Building a minibinder for a strand surface on exo-alpha-sialidase

How does a small protein hold on to a surface that is mostly greasy but carries charged and polar groups too? Oily side chains must cover the greasy patches without leaving the polar groups unpaired. That is the problem posed by this site on a bacterial exo-alpha-sialidase, an enzyme that removes sialic acid from sugar chains. The site lies mainly on neighbouring strands, and the binder is a 67-residue minibinder.

Every structure and outcome here is computed by a prediction model; no assay has measured any of them.

Target sequence: MDGVMIATDQKGIKRSTDNGKHWEWVIAEGGVGIAVERINRGIAAITYSAATKSRRLRISMDKGETWQIIDEGMPPSPLISSIKQVGQYLICGHPDGIYRSADMGKTWKKVLRGVNDKESLFIEAWKNSSSENKMVFKLHVSGDTLYAAVVPAGC

Starting binder sequence: MDYFNGKLIFYDEKNNKKELFIINSSKEKIEEKSKELLKSIKGVTKATLYISDDDGKKYKDEYYKEQ

Folding the sequences together gives this model.
Amino acid sequence: MDGVMIATDQKGIKRSTDNGKHWEWVIAEGGVGIAVERINRGIAAITYSAATKSRRLRISMDKGETWQIIDEGMPPSPLISSIKQVGQYLICGHPDGIYRSADMGKTWKKVLRGVNDKESLFIEAWKNSSSENKMVFKLHVSGDTLYAAVVPAGC
Amino acid sequence: MDYFNGKLIFYDEKNNKKELFIINSSKEKIEEKSKELLKSIKGVTKATLYISDDDGKKYKDEYYKEQ
């Protein structure tokens, strides 16, 4: 099998080219691999970085051999929650909003205010939660439509 | 083309709220999906839909489930 496997792990992101018989680390920053997501012609990954005390967002356009940081157009956060592609846009769930990139992560525009923002309409709903956890966006794509639900971080 | 950002707030009979965001390049498709979701979700009686575009123009509508 000529396929490439990309997997999250407690220590980062690992890659296999032999159907899981051998693995190599492709992102290893001392923090947990949070998510791996297929995007158009590539792969996106979210990992925690102890050095920056934040989650880092990366893409690879070469089947996971090399990775580029694409989170620098957004505030650093340990709670970056998801990444999806809808059409030509990348969409990132962030605790202070939903961010959109039209250029594969080179620049980002906040297109929806976050639930933890003081001006958010969600403040009352957040206060009614049985949890003090920060709220984040969980993203789902169906066809050309992006859905985002508000969920507690860490769930 | 620009995208529209929809915030859909569902209400149950006890006035509890659930929020969902819908993003699409068509305002009409956001409206259509919002109505479909209202019909399909048990226990929800009303939905309020706020839509904004990239220029900051805002729209609001309300939908009610038939009794």

The starting binder has no reliable predicted placement on the target, so it offers no trustworthy contacts to compare with. Each round below is judged against the best design so far.

Q: Four mutations are made together: serine in place of Met1 in a loop, and isoleucine in place of Leu20, tyrosine in place of Phe21 and methionine in place of Ile23, all on the binder's second strand. What happens?

A: The set is predicted to improve binding and is carried forward. A dependable pose now appears. Tyr21 packs against the target's Leu112, Phe137 and Ala148, and Met23 against Ile98, Leu112 and Leu146. Both also form backbone hydrogen bonds, with Ala148 and Leu146 respectively. Ile20 only grazes Ala148, and Ser1 has no lasting contact. Oily and aromatic side chains probably suit this greasy strand surface, but the four mutations can't be ranked.

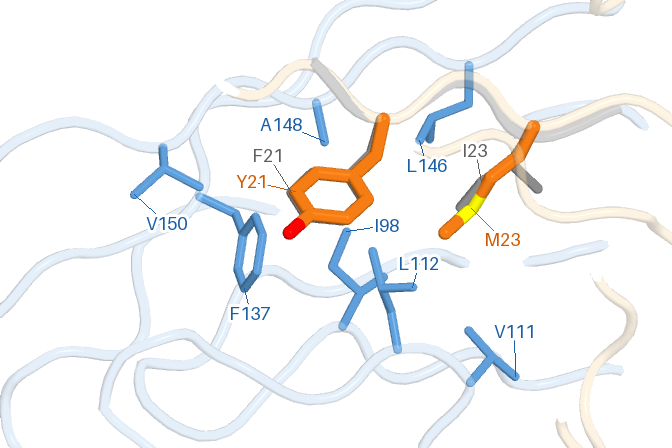
Tyrosine in place of Phe21 and methionine in place of Ile23, with old side chains gray, new ones orange and target residues, including Leu112, Phe137 and Leu146, blue. Here and below, any dashes link polar atoms that lie close in one sampled model; some don't hold up in repeat predictions, and the text doesn't count them.

Q: On the binder's first helix, asparagine is put in place of Leu37, which has no lasting contact in the best design so far. Does a polar side chain serve here?

A: It underperforms in silico, so Leu37 stays. Asn37 does graze the target's Tyr147, which Leu37 did not steadily touch. The contacts therefore don't explain the drop.

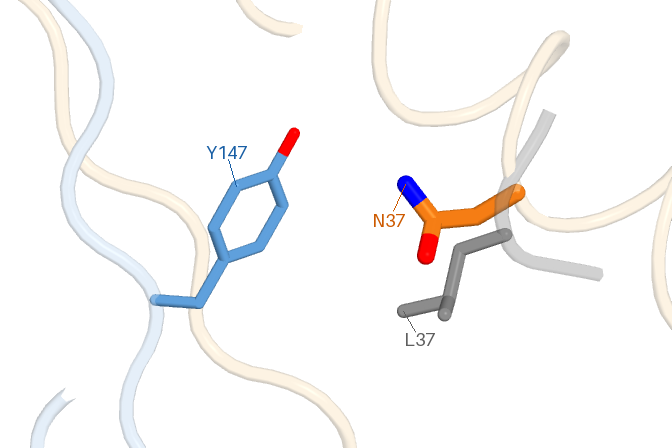
Asparagine in place of Leu37, beside the target's Tyr147.

Q: Two loop mutations come next: glycine in place of Asn16 and proline in place of Glu19. Glu19 lightly touches the target's Ala148, Ala149 and Val150, while Asn16 touches nothing steadily. What do they do together?

A: The pair outperforms the best design so far in silico and replaces it. Pro19 now brushes Phe122, and Gly16 remains without contact. Elsewhere, Leu37 gains packing on Tyr147, while Asp54 loses its contact with Val111 and Asp55 its salt bridge with Lys109. Removing a charge from a greasy edge may help, but the mutations weren't separated.

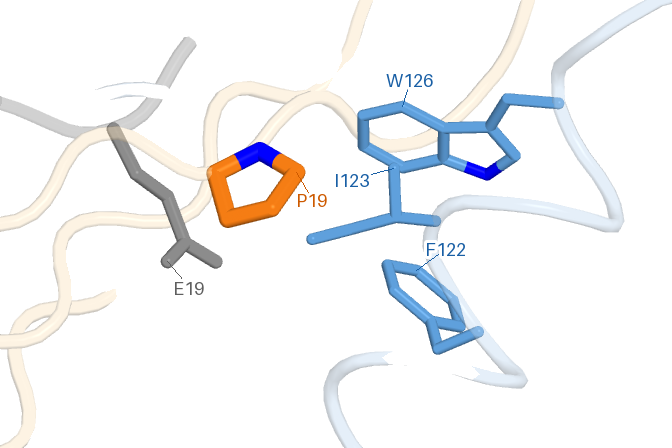
Proline in place of Glu19, near the target's Phe122, Ile123 and Trp126.

Q: On the second strand, phenylalanine is put in place of Tyr21, which packs on Leu112, Phe137 and Ala148. How much does the hydroxyl matter?

A: Predicted binding is about the same, and Tyr21 stays. Phe21 keeps all three packing contacts and the backbone hydrogen bond with Ala148, and adds Phe122. The aromatic ring, which both residues share, probably does most of the work.

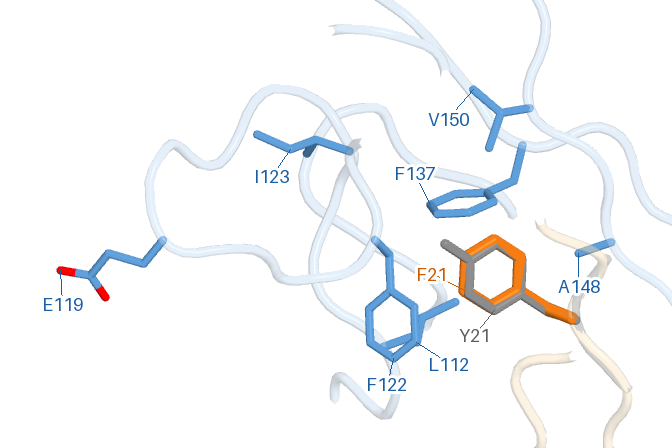
Phenylalanine in place of Tyr21, near the target's Leu112, Phe122, Phe137 and Ala148.

Q: Next door, threonine is put in place of Ile22, which packs on the target's Tyr147. Can a more polar side chain of modest size take over?

A: This mutation is predicted to impair binding severely, and it is dropped. The binder settles in a different pose, where Thr22 hydrogen-bonds to Arg58 and its backbone pairs with that of Trp67. The contact with Tyr147 is gone. Threonine's polar hydroxyl is probably a poor substitute for isoleucine's oily surface.

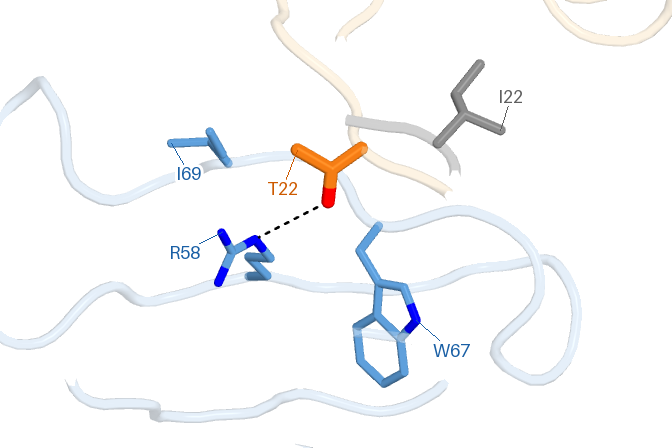
Threonine in place of Ile22, with the old binder laid onto the new pose, near the target's Arg58, Trp67 and Ile69.

Q: Four mutations arrive at once: leucine in place of Asn5 on the first strand, glutamate in place of Gly16 and threonine in place of Pro19 in a loop, and isoleucine in place of Lys33 on the first helix. What is the combined effect?

A: The combination is predicted to weaken binding greatly, and none of it is kept. Asn5's hydrogen bond to the backbone of Val111 gives way to Leu5 packing on Leu112. Ile33 packs on Thr145 as well as Tyr147, which Lys33 already touched. Glu16 and Thr19 find no lasting contact. Meanwhile, Lys29 loses its salt bridge with Asp144 and Leu37 its packing on Tyr147. Those losses may matter, but no single mutation can be blamed.

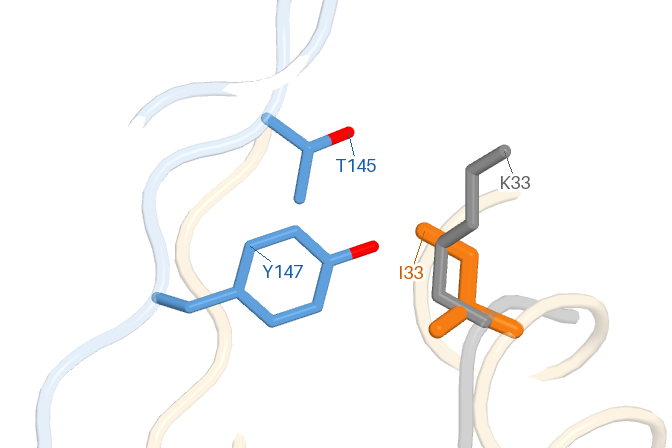
Isoleucine in place of Lys33, near the target's Thr145 and Tyr147.

Q: Serine is put in place of Tyr3, a loop residue packing on the target's Tyr89 and Arg100, together with tryptophan in place of Pro19, which brushes Phe122. Where does this lead?

A: The pair makes no real difference to predicted binding, and the best design so far stands. Ser3 merely skims Arg100, and Trp19 has no lasting contact. Why losing Tyr3's packing costs so little is not clear from the contacts.

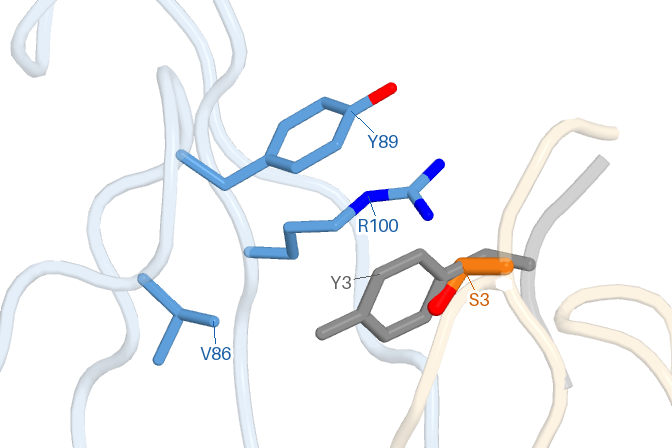
Serine in place of Tyr3, near the target's Val86, Tyr89 and Arg100.

Q: Now methionine alone is put in place of Tyr3. Is an aromatic ring needed at this loop position?

A: Methionine is predicted to strengthen binding and is carried forward. Met3 still packs on Tyr89 but no longer on Arg100, while Met23 gains contact with Ile91. An oily, uncharged side chain without a ring appears to suit Tyr89 well.

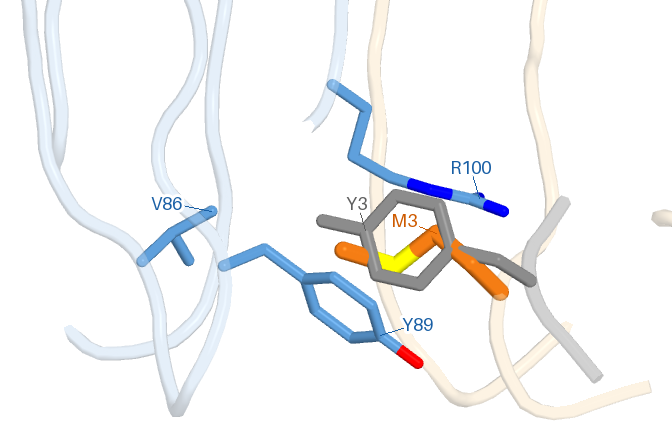
Methionine in place of Tyr3, near the target's Val86, Tyr89 and Arg100.

Q: On the second strand, arginine is put in place of Asn24. Asn24's side chain hydrogen-bonds to Asp144, including its backbone, and to Thr145. Would a positive charge near Asp144 do better?

A: It underperforms by a wide margin in silico, and Asn24 is retained. The variant has no reliable pose, so no new contacts can be read. Arginine's charge could in principle attract Asp144, but its much larger side chain probably can't replace asparagine's compact bonding.

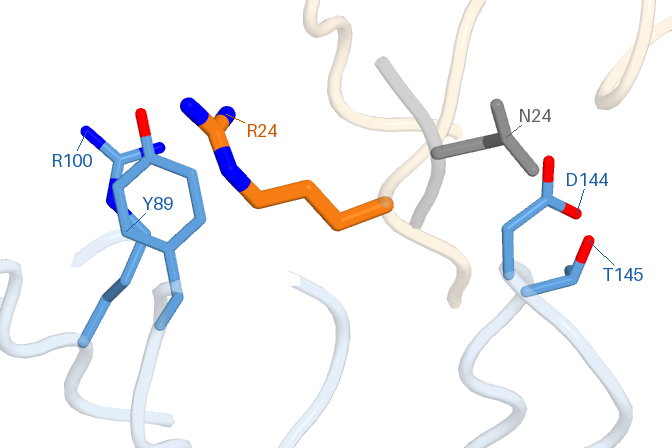
Arginine in place of Asn24, with the variant laid onto the earlier design's pose, near the target's Asp144 and Thr145.

Q: Four mutations are combined: glycine in place of Lys7 and phenylalanine in place of Ile9 on the first strand, tryptophan in place of Asn24 on the second, and tyrosine in place of Leu37 on the first helix. What follows?

A: Predicted binding falls sharply, and the set is rejected. No dependable pose remains. Lys7 and Ile9 had no lasting contact, whereas Asn24 bonded to Asp144 and Thr145 and Leu37 packed on Tyr147. Tryptophan's bulk at 24 is a plausible problem, though the round doesn't isolate it.

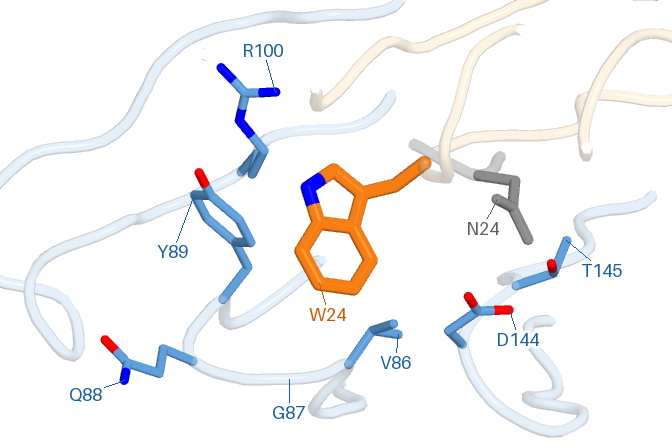
Tryptophan in place of Asn24, near the target's Tyr89, Arg100, Asp144 and Thr145.

Q: Another four change together: phenylalanine in place of Lys7, methionine in place of Tyr21, serine in place of Ile22 and asparagine in place of Leu37. How does the binder fare?

A: It is predicted to bind far less well, so the best design so far is unchanged. Again the pose can't be trusted. Three of the replaced residues had packed on the target: Tyr21 on Leu112, Phe137 and Ala148, and both Ile22 and Leu37 on Tyr147. Trading oily side chains for polar ones at 22 and 37 likely hurts, but the shares are unknown.

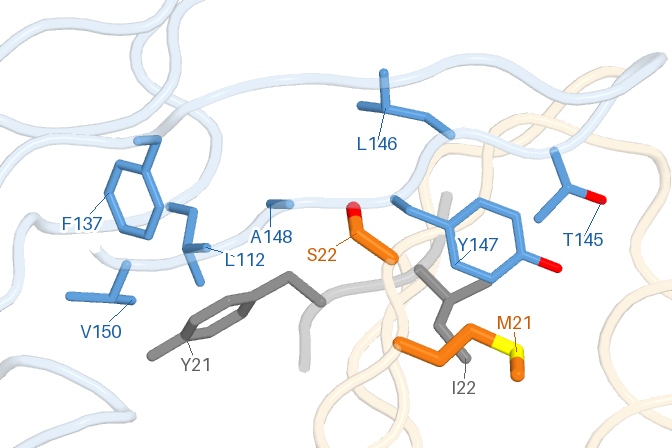
Methionine in place of Tyr21 and serine in place of Ile22, near the target's Leu112, Phe137, Tyr147 and Ala148.

Q: Tyrosine is put in place of both Asn5, which grazes Val111 from the first strand, and Asp54, a loop residue in a salt bridge with Arg100. What is the net result?

A: The two mutations leave predicted binding roughly level and are not adopted. Tyr5 packs on Val111 and hydrogen-bonds to Arg100, while Tyr54 only skims Arg100 and Lys109. The new contacts at 5 may offset the salt bridge lost at 54.

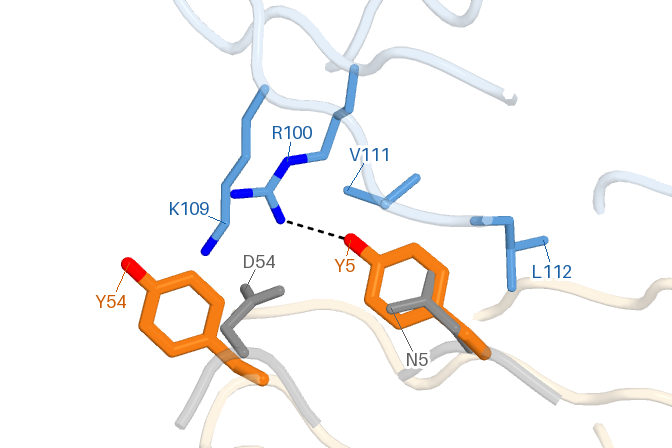
Tyrosine in place of Asn5 and of Asp54, near the target's Arg100, Lys109, Val111 and Leu112.

Q: Glutamate is put in place of Met3, which packs on Tyr89, and phenylalanine in place of Lys33, which lightly touches Thr145 and Tyr147. Does the interface accept them?

A: The pair is predicted to impair binding badly, and both are discarded. No reliable pose survives. Glutamate's charge is probably a poor match for the oily contact Met3 made, but Phe33 could share the blame.

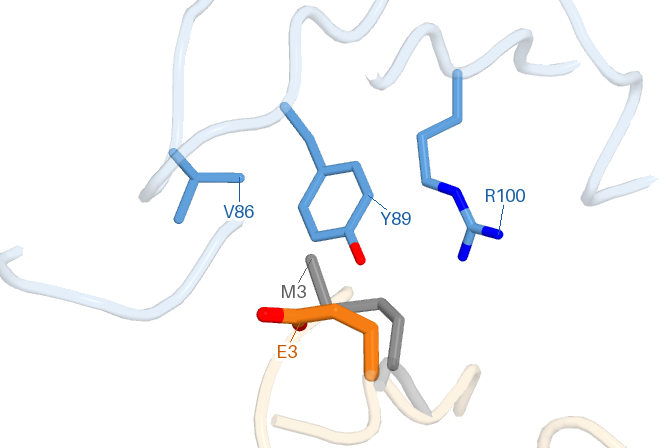
Glutamate in place of Met3, with the variant laid onto the earlier design's pose, near the target's Val86, Tyr89 and Arg100.

Q: Aspartate is put in place of Met3, and arginine in place of Lys29, the helix residue in a salt bridge with Asp144. Can charge pairing carry both positions?

A: Together they underperform heavily in silico, and Met3 and Lys29 remain. Asp3 still touches Tyr89 and gains a salt bridge with Arg100, and Arg29 keeps the one with Asp144. Yet the pose shifts, costing Met23 its contact with Ile91 and Asn24 its packing on Asp144. The added salt bridge evidently doesn't make up for the rest.

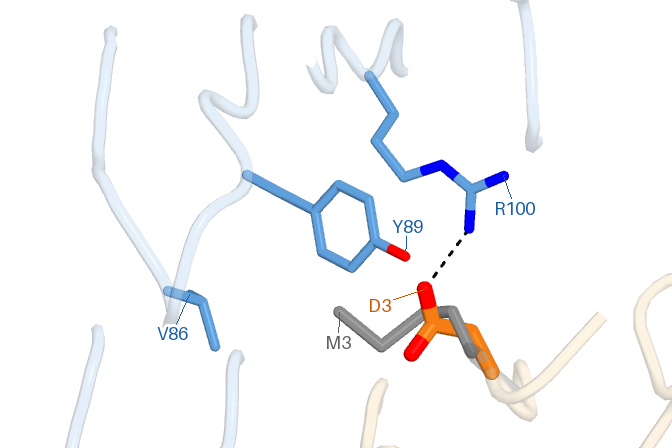
Aspartate in place of Met3, near the target's Val86, Tyr89 and Arg100.

Q: Lysine is put in place of Met23, which packs on Ile91, Ile98, Leu112 and Leu146 from the second strand. What does a charge do here?

A: Predicted binding drops steeply, and Met23 is kept. The pose is no longer dependable. A positive charge is likely ill suited to a pocket of oily side chains.

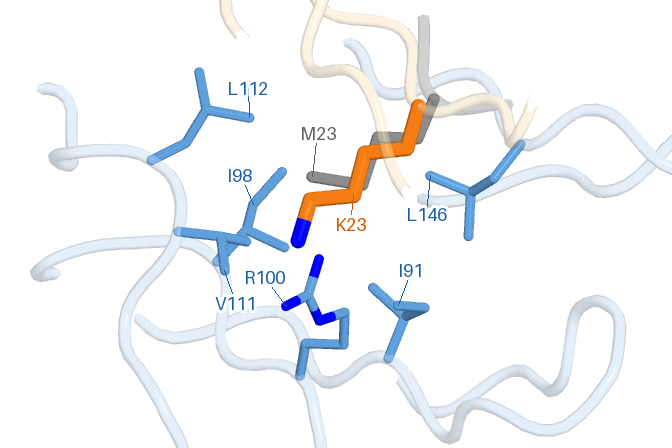
Lysine in place of Met23, with the variant laid onto the earlier design's pose, near the target's Ile91, Ile98, Leu112 and Leu146.

Q: Leucine is put in place of Asn5, this time alone. Asn5 only grazes Val111. What does the isolated mutation show?

A: It is predicted to improve binding and becomes the best design so far. Leu5 packs on Leu112, while Asn24 loses its packing on Asp144 but keeps its hydrogen bonds. Oily against oily is the likely gain.

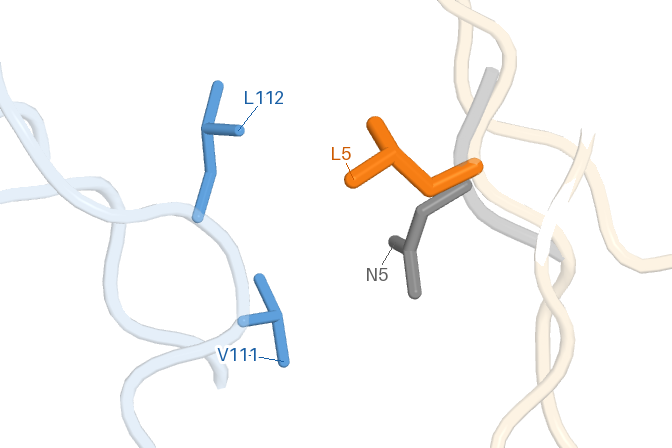
Leucine in place of Asn5, near the target's Val111 and Leu112.

Q: Two second-strand residues change: valine in place of Ile22 and serine in place of Asn24. Are these smaller side chains enough?

A: The pair is predicted to weaken binding severely, and neither is kept. Val22 still packs on Tyr147, but Ser24 loses the hydrogen bonds to Asp144 and Thr145, touching only Thr145. Serine is probably too short to do asparagine's job, though valine's part isn't excluded.

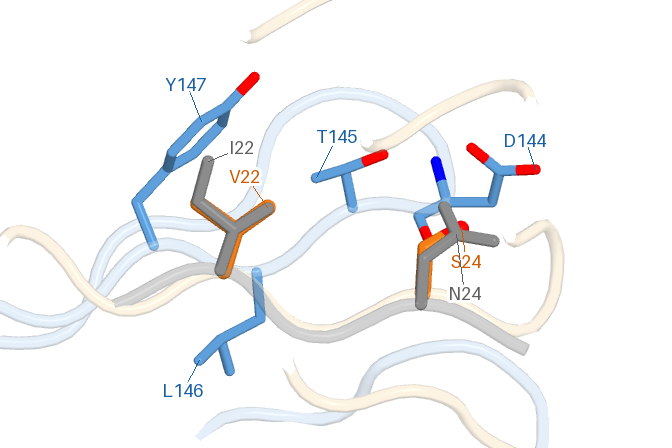
Valine in place of Ile22 and serine in place of Asn24, near the target's Asp144, Thr145 and Tyr147.

Q: Valine is put in place of Ile20 on the second strand, and glycine in place of Asp54 in a loop. Asp54 holds a salt bridge with Arg100. What changes?

A: The pair underperforms in silico, and the best design so far stands. Val20 grazes Ala148 just as Ile20 did, while Gly54 has no lasting contact. Losing the charge that paired with Arg100 is the likelier cause, though the two weren't tested apart.

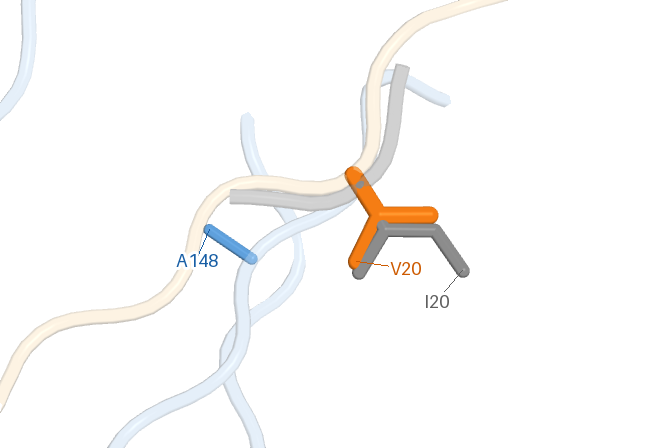
Valine in place of Ile20, near the target's Ala148.

The overall best is the design that gained leucine in place of Asn5. It is predicted to bind far better than the starting binder, with a confident interface.

Final binder sequence: SDMFLGKLIFYDEKNGKKPIYIMNSSKEKIEEKSKELLKSIKGVTKATLYISDDDGKKYKDEYYKEQ

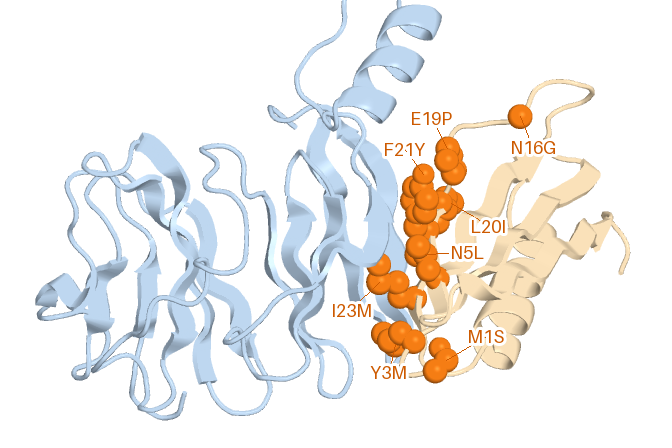
The whole final complex, with the target pale blue, the binder pale orange and side chains that differ from the start shown as orange spheres.

What does this target want from a binder? The predictions favor a second strand that carries most of the interface. Position 21 wants an aromatic ring over Leu112, Phe137 and Ala148, and tyrosine and phenylalanine serve about equally. Position 22 wants an oily side chain against Tyr147; threonine alone is costly there. Position 23 favors methionine among Ile91 and Leu146, and lysine should be avoided. Position 24 favors asparagine, whose side chain bonds to Asp144 and Thr145. Arginine alone fails there in the predictions, and tryptophan and serine appear only in combinations that do badly.

Around that strand, leucine at 5 and methionine at 3 add oily contact with Leu112 and Tyr89. Acids at 3 look unwise, though both came with a second mutation. Leucine at 37 is favored over asparagine and packs on Tyr147 in the final design. Charge seems useful where it has a partner: Lys29 with Asp144, and Asp54 with Arg100. The case for Asp54 is tentative, since tyrosine there, paired with tyrosine at 5, costs nothing overall. The benefit of glycine at 16 and proline at 19 is known only for the pair. The predictions favor matching oil with oil, keeping Asn24's bonds, and not trading a good greasy contact for a new charge.